# A minibinder against conjugal transfer protein TraB

The target was the conjugal transfer protein TraB from Streptomycetaceae.

Target sequence: MSSGNTGETVTSDDNSYKAIQAKLTRLSNALDDKAAELEVLQNRMKANAKKAQDTAQAIEHADLDPRFVELTSAVSTALGGAAVHIQRLTEDTVASASHSRVLQRSHARFYGELDEVRSNRREKTPKPGFFDD

Starting binder sequence: SEEDEEDERLLEAVLESDLDGETIEILKTLHELIMDSKSIVKILEEMNVINKKEKKKALKNIKKGIKILRKIMREMLA

Folding the sequences together gives this model.
């Protein structure tokens, strides 16, 4: 577009840094909230699977119709498998939140180190005292 | 859904049947657990934490249980 050395939009590095950090904070908080919701759903599914398993054991203990043992065992297995799947989804979401925080810390370290170097260069250093005068 | 409505009608028929009370309570309990578990998977999709492929995988085991429960209920009501 511009062929010259003009038109560089003035953006404050502090604003870009703060904007990225704010976005990463919102992402990390959203992933935490999602992980908490997933943990509740995971616990509900685990409870459903356990109740199906307990029901199957009660049927077997009472020596009831073998068709009910087969039915209830199949349902317990089905719910247990679903619970394991949701546990994996929960773990993946927790890992995503952790990765987001690693990214945020790395960005802060890299950009903060650059900002510190720029501040030191900008800051007038007192002349070194070679003499005790 | 049409399958959910059919499952509810089938459970209602079991509740009104001449099956013994212990059998009715077992079938009712399993139906409730399966329906709550289906609801959980639907919530996961609505939260955008799973896609259609992952939803299908998560429902695979629940659908096996639903299928078996339907078969038993129908056989016992026949």
């Amino acid at each position: 577009m511009s062929s010259g050395n003009t038109g560089e939009t003035v953006t404050s590095d502090d604003n870009s840094y703060k904007a990225i950090q704010a976005k990463l904070t919102r992402l990390s908080n959203a992933l935490d909230d999602k992980a908490a919701e997933l943990e509740v759903l995971q616990n509900r599914m685990k409870a459903n699977a356990k109740k199906a398993q307990d029901t199957a054991q009660a049927i077997e203990h009472a020596d009831l119709d073998p068709r009910f043992v087969e039915l209830t065992s199949a349902v317990s297995t089905a719910l247990g498998g679903a619970a394991v799947h949701i546990q994996r989804l929960t773990e993946d979401t927790v890992a995503s939140a952790s990765h987001s925080r690693v990214l945020q810390r790395s960005h802060a370290r890299f950009y903060g180190e650059l900002d510190e170097v720029r501040s030191n260069r900008r800051e007038k250093t007192p002349k070194p005292g070679f003499f005790d005068d | 859904s049409e399958e959910d409505e059919e499952d509810e009608r089938l459970l209602e028929a079991v509740l009104e049947s001449d099956l013994d009370g212990e059998t009715i309570e077992i079938l009712k309990t399993l139906h409730e657990l399966i329906m709550d578990s289906k609801s959980i998977v639907k919530i996961l999709e609505e939260m955008n934490v799973i896609n259609k492929k992952e939803k299908k995988k998560a429902l695979k085991n629940i659908k096996k249980g639903i299928k078996i429960l339907r078969k038993i209920m129908r056989e016992m009501l026949a």

All structures and binding outcomes described here were predicted by computation, and none was measured.

## The polar patch at target Arg44 and the outer contacts

The first round changed binder aspartate 36 to leucine, and computed binding went down sharply. From the binder's second helix, Asp36 had formed a salt bridge with target Arg44 and a hydrogen bond to target Asn48. Leucine can make neither interaction, which probably explains why no reliable bound arrangement emerged.

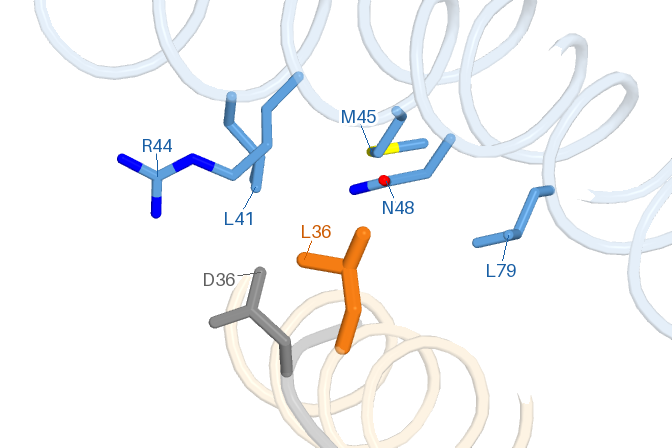
Binder aspartate 36 to leucine, with the old side chain in gray, the new one in orange, and target Leu41, Arg44, Met45, Asn48 and Leu79 in blue. Each close-up shows one of several predicted models, with close polar atoms joined by dashes; the discussion ignores those that don't recur across predictions.

Changing binder glutamate 22 to arginine left predicted affinity about the same, and the starting design was retained. Glu22, early in the second helix, had rested against target Leu64, whereas arginine only grazed target Ala62. Charge appeared to matter little at this edge.

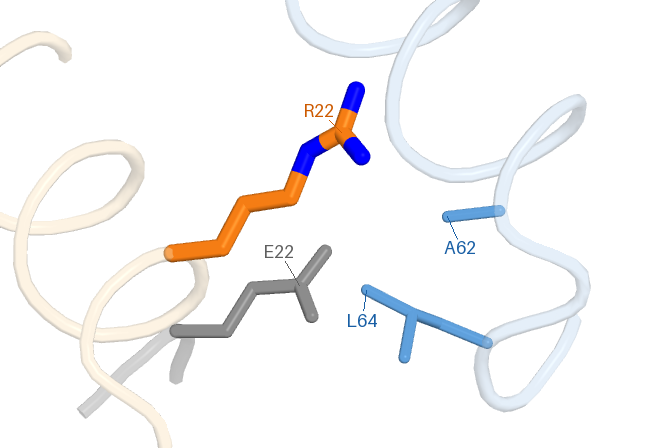
Binder glutamate 22 to arginine, beside target Ala62 and Leu64.

The next replacement, binder aspartate 36 to arginine, was strongly disfavored by the calculation. As with leucine, the binder could not be placed with confidence. Arginine removed the acidic partner of target Arg44 and put a like charge in its place, and together the two results suggested that this patch needed a negative charge.

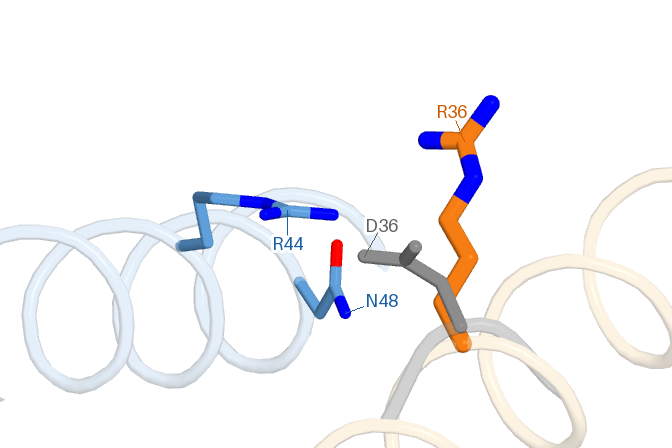
Binder aspartate 36 to arginine, with target Arg44 and Asn48.

When binder aspartate 36 to glutamate was combined with alanine 58 to glutamate, predicted affinity decreased, and the pair was dropped. Glu36 kept the salt bridge to target Arg44, but both it and binder Ser37 lost their hydrogen bonds to target Asn48. In the third helix, Ala58 had touched target His85, and the larger Glu58 reached Gly81 as well. Either the missing hydrogen bonds or a charged group in a snug site could have been responsible.

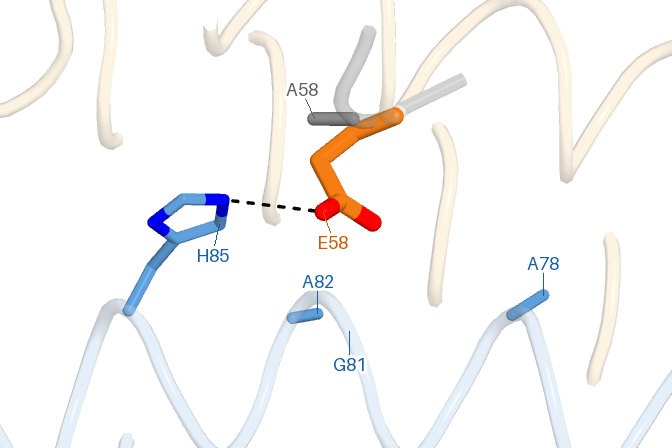
Binder alanine 58 to glutamate near target Gly81 and His85, with the old binder overlaid on the new pose.

Pairing binder aspartate 36 to glutamate with serine 39 to aspartate made computed binding go up, and this became the best design so far. Glu36 bridged to target Arg44 and lay against Asn48. One helical turn along, Ser39 had made no steady contact, but Asp39 also formed a salt bridge with that arginine. Binder Glu32 gained a salt bridge to target Lys51, while binder Glu22 and Thr23 lost their contacts. An arginine can engage more than one carboxylate, a plausible source of the gain, although neither replacement was tested alone.

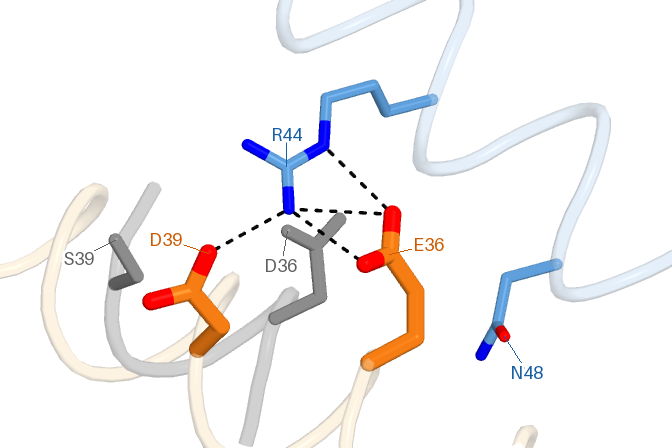
Binder aspartate 36 to glutamate and serine 39 to aspartate, with target Arg44 and Asn48.

## The hydrophobic face and the binder loop

Predicted affinity increased with binder valine 49 to leucine and isoleucine 72 to threonine, and both were carried forward. Val49, in the loop between the second and third helices, had contacted target His85 and Ile86, with a backbone hydrogen bond to the histidine. The pose shifted, and Leu49 settled against target Lys34, Glu37 and Leu38. In the third helix, position 72 traded target Arg67 and Phe68 for Leu71. Binder Thr23 and Ile26 picked up target Phe68, and the salt bridge to target Lys51 was lost. The longer leucine may have seated the loop better, but its effect could not be separated from the threonine's.

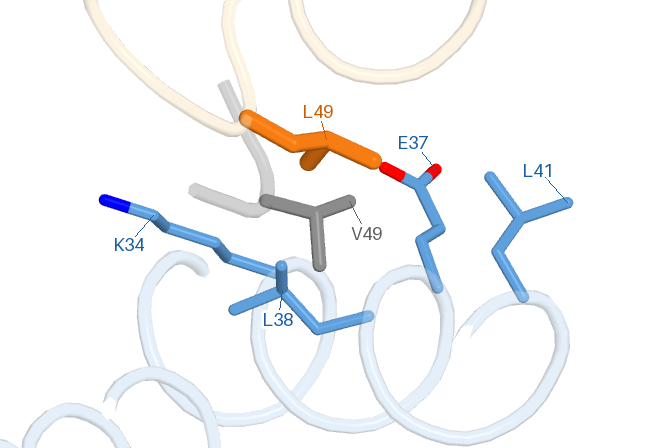
Binder valine 49 to leucine near target Lys34, Glu37, Leu38 and Leu41, with the old binder overlaid on the new pose.

Binder isoleucine 34 to leucine sent computed binding far down, so the isoleucine stayed. Both side chains reached from the second helix to target Val75, and the only contact lost was between binder Ile62 and target Leu79. Moving the side chain's branch point may have disturbed how the binder helices fitted together, but the contacts did not account for so large a drop.

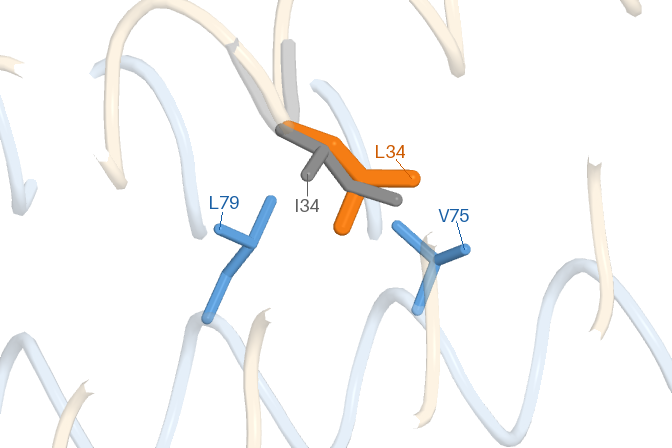
Binder isoleucine 34 to leucine, with target Val75 and Leu79.

A round combining binder leucine 27 to valine and isoleucine 40 to valine was heavily disfavored by the calculation. Leu27 had brushed target Leu71, and Val27 made no lasting contact. Val40 kept the isoleucine's partners, target Leu41, Arg44 and Met45. Elsewhere, binder Val41 came away from target Met45 and binder Ile62 from target Leu79. Shortening both second-helix side chains probably loosened the hydrophobic fit, and neither was kept.

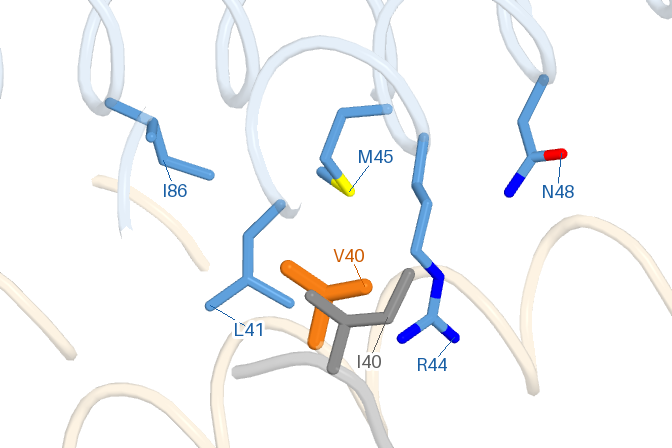
Binder isoleucine 40 to valine, among target Leu41, Arg44, Met45, Asn48 and Ile86.

Next came binder leucine 49 to phenylalanine with asparagine 61 to histidine, which greatly decreased predicted affinity and was set aside. Phe49 met the same target residues as leucine, so the ring found no new partner. In the third helix, position 61 moved from target Gly81 and Ala82 to Ala78 and Gly81. Contacts vanished elsewhere, including binder Ile26 with target Phe68 and binder Glu54 with target Leu89. One or both rings may have held the binder slightly off the surface.

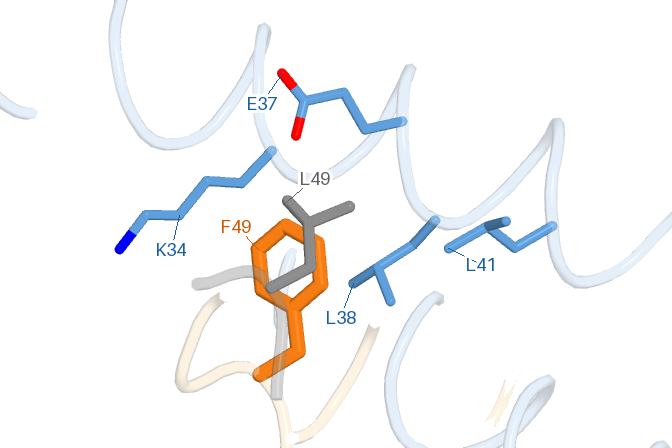
Binder leucine 49 to phenylalanine, with target Lys34, Glu37, Leu38 and Leu41.

With binder isoleucine 26 to asparagine and glutamate 36 to aspartate, computed binding went down steeply, and the best design so far stood. Ile26, in the second helix, had lain against target Ile59 and Phe68, while Asn26 touched Thr55 and Ile59. Glu36 by now only leaned on target Asn48, and aspartate restored a hydrogen bond there and the salt bridge to target Arg44. A polar amide on a hydrophobic patch was a likely cost, although the shorter acid may also have contributed.

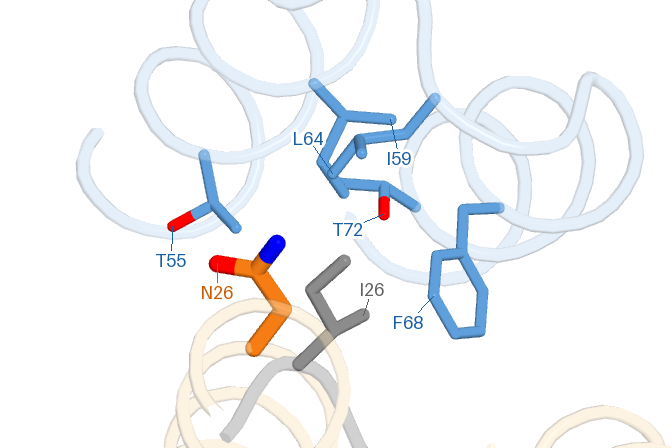
Binder isoleucine 26 to asparagine, near target Thr55, Ile59 and Phe68.

Binder isoleucine 43 to methionine together with isoleucine 68 to phenylalanine was disfavored by the calculation and not adopted. Met43, late in the second helix, made fuller contact with target Leu41 than isoleucine had. In the third helix, Phe68 added target Glu70 and Leu71 to the existing contact with Ala74. The wider contact therefore did not help, and the reason for the decline was not evident.

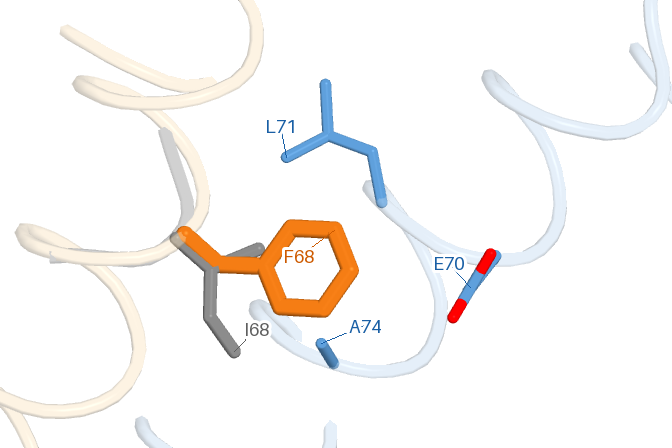
Binder isoleucine 68 to phenylalanine, with target Glu70, Leu71 and Ala74.

Changing binder asparagine 48 to aspartate made no appreciable difference to computed binding, and asparagine was retained. Neither residue touched the target steadily from this loop position, so the added charge presumably faced solvent.

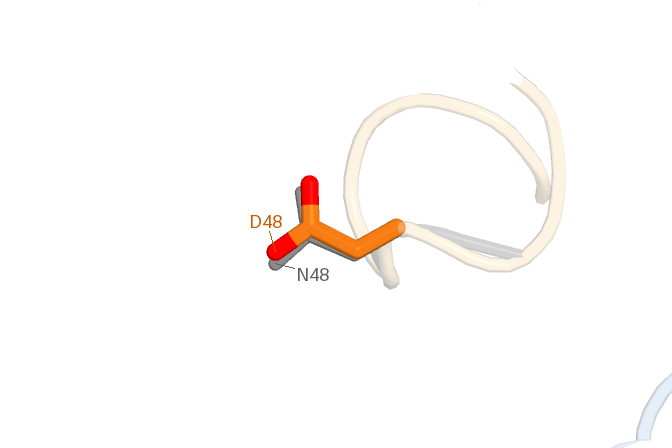
Binder asparagine 48 to aspartate, with no target residue near enough to be drawn.

Two returns to starting residues, binder glutamate 36 to aspartate and leucine 49 to valine, brought a large decrease in predicted affinity. Asp36 regained its bonds to target Arg44 and Asn48, but the pose shifted, and Val49 left target Lys34, Glu37 and Leu38 for Leu89. Binder Leu30 also parted from target Val75. This was consistent with leucine anchoring the loop, without isolating that role, and Glu36 and Leu49 both remained.

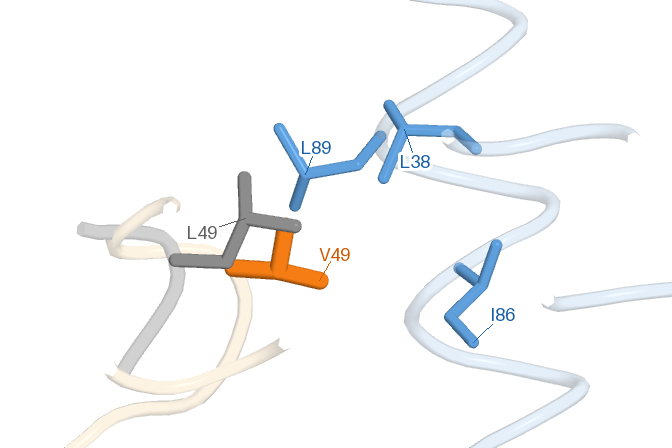
Binder leucine 49 to valine near target Leu38, Ile86 and Leu89, with the old binder overlaid on the new pose.

## The surface around target His85 and the flanking helices

Binder glutamate 54 to aspartate was strongly favored by the calculation and gave a new best design so far. Early in the third helix, Glu54 had hydrogen bonded to target His85 and touched Leu89. Asp54 kept a hydrogen bond to His85 and the Leu89 contact, and added a salt bridge with target Arg88, despite sitting near the like charge of target Asp92. The pose shifted too, with binder Ile26 moving from target Phe68 to Ala58 and binder Thr29 reaching target Lys51. Since the charge was unchanged, the gain probably came from geometry, the shorter side chain placing its carboxylate better as the binder resettled.

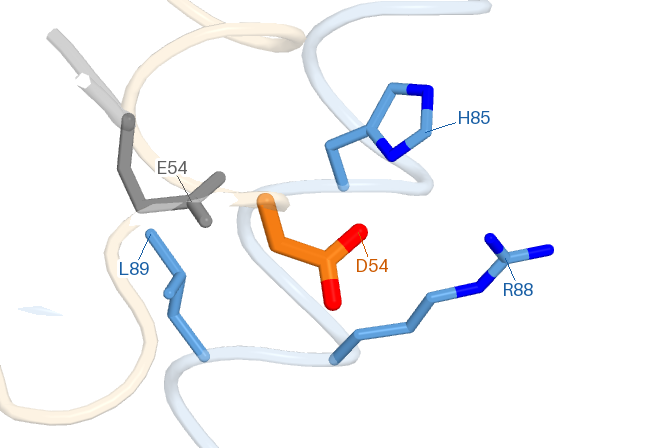
Binder glutamate 54 to aspartate near target His85, Arg88 and Leu89, with the old binder overlaid on the new pose.

After binder glutamate 22 to asparagine and serine 37 to asparagine, computed binding went down, and both were discarded. Asn22 gave up target Ala62 and only skimmed Leu64. Midway along the second helix, Ser37 had lightly touched target Asn48 and Leu79, whereas Asn37 pressed against Met45 and Leu79 and hydrogen bonded to Asn48 and the Met45 backbone. However, the pose moved, separating binder Thr29 from target Lys51 and binder Leu30 from target Thr55. The larger residue at 37 may have won local bonds at the expense of the overall fit.

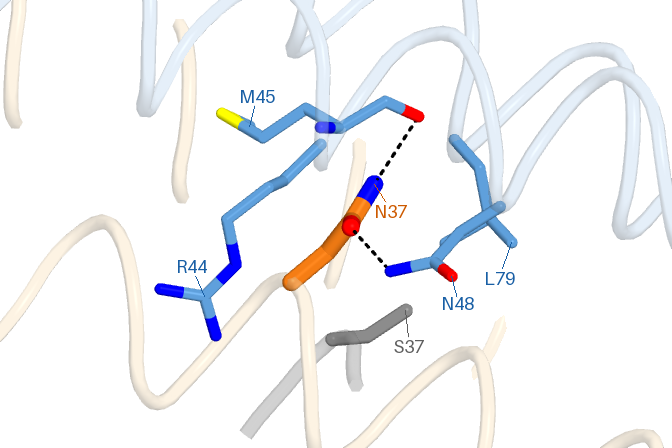
Binder serine 37 to asparagine, with target Arg44, Met45, Asn48 and Leu79.

The replacement of binder isoleucine 68 to methionine left predicted affinity essentially level and was not carried forward. Both residues touched target Leu71, with methionine exchanging target Val75 for Ala74. One aliphatic side chain seemed to serve about as well as the other.

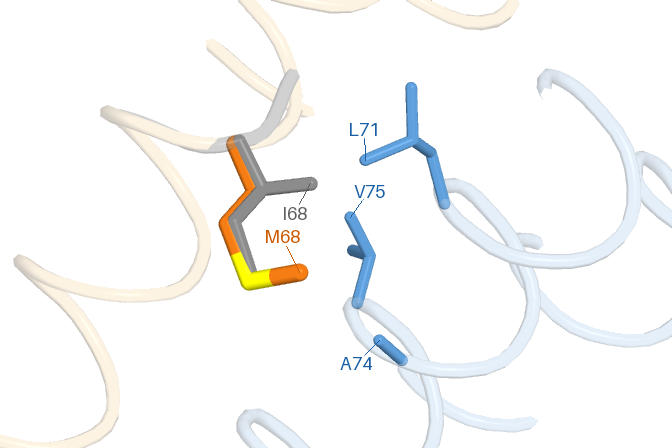
Binder isoleucine 68 to methionine, with target Leu71, Ala74 and Val75.

Binder glutamate 22 to tryptophan with aspartate 39 to tyrosine was neither favored nor disfavored by the calculation, so the best design so far was unchanged. Trp22 added target Ala58 to the contact with Ala62. Tyr39 lay against target Arg44 in place of the salt bridge. An aromatic ring can pair well with arginine and may have substituted for the acid, or the two replacements may have offset each other.

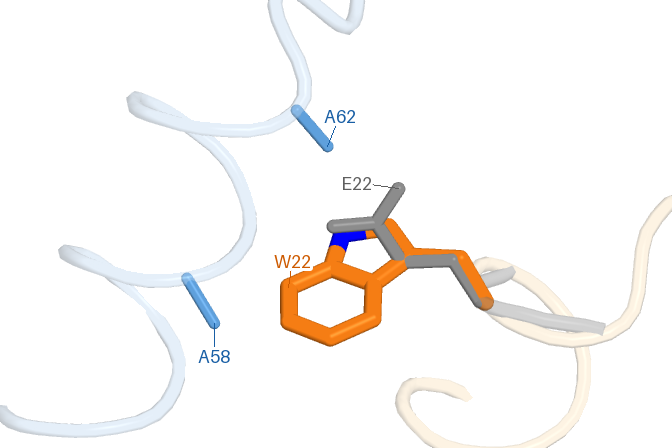
Binder glutamate 22 to tryptophan, with target Ala58 and Ala62.

## The whole interface

The best design overall carried aspartate 36 to glutamate, serine 39 to aspartate, valine 49 to leucine, glutamate 54 to aspartate and isoleucine 72 to threonine. Its predicted affinity was far above that of the starting design, and its interface was modelled with confidence.

Final binder sequence: SEEDEEDERLLEAVLESDLDGETIEILKTLHELIMESKDIVKILEEMNLINKKDKKKALKNIKKGIKILRKTMREMLA

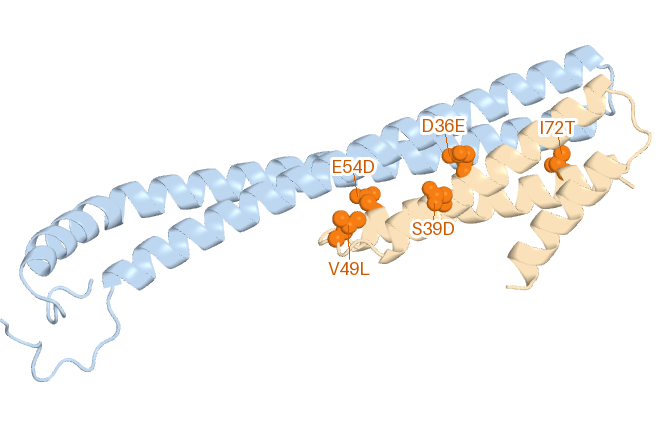
The final complex, with the target in pale blue, the binder in pale orange, and side chains that differ from the start as orange spheres.

The predictions favored a long aliphatic face on the binder. In the second helix, Ile26, Leu30, Leu33, Ile40 and Leu44 covered the target from Ile59 to Leu41. Binder Met47 and Leu49 held the loop against target Lys34 and Leu38, while binder Ile62, Ile68, Leu69 and Met76 ran along the target from Ala82 to Phe68.

Around that face, the favored design set acids opposite the target's basic residues. The clearest gain came from a short acid at binder position 54, beside target His85 and Arg88. Near target Arg44, the calculation preferred an acid at binder position 36 to leucine or arginine, although binder Asp39 held the final salt bridge. Binder Glu32 and Glu75 paired with target Lys51 and Arg67 but were never varied. Binder positions 22 and 48 tolerated a change of charge, and 68 accepted methionine.

The predictions argued against leucine or arginine at binder position 36 and against leucine at 34. Less certainly, because these came in pairs, they disfavored a polar residue at 26, shorter side chains at 27, 40 and 49, and larger ones at 37, 58 and 61, as well as phenylalanine at 49 or 68. Extra local contacts often came with lower computed binding, so each replacement is best judged by how the whole binder sits afterward.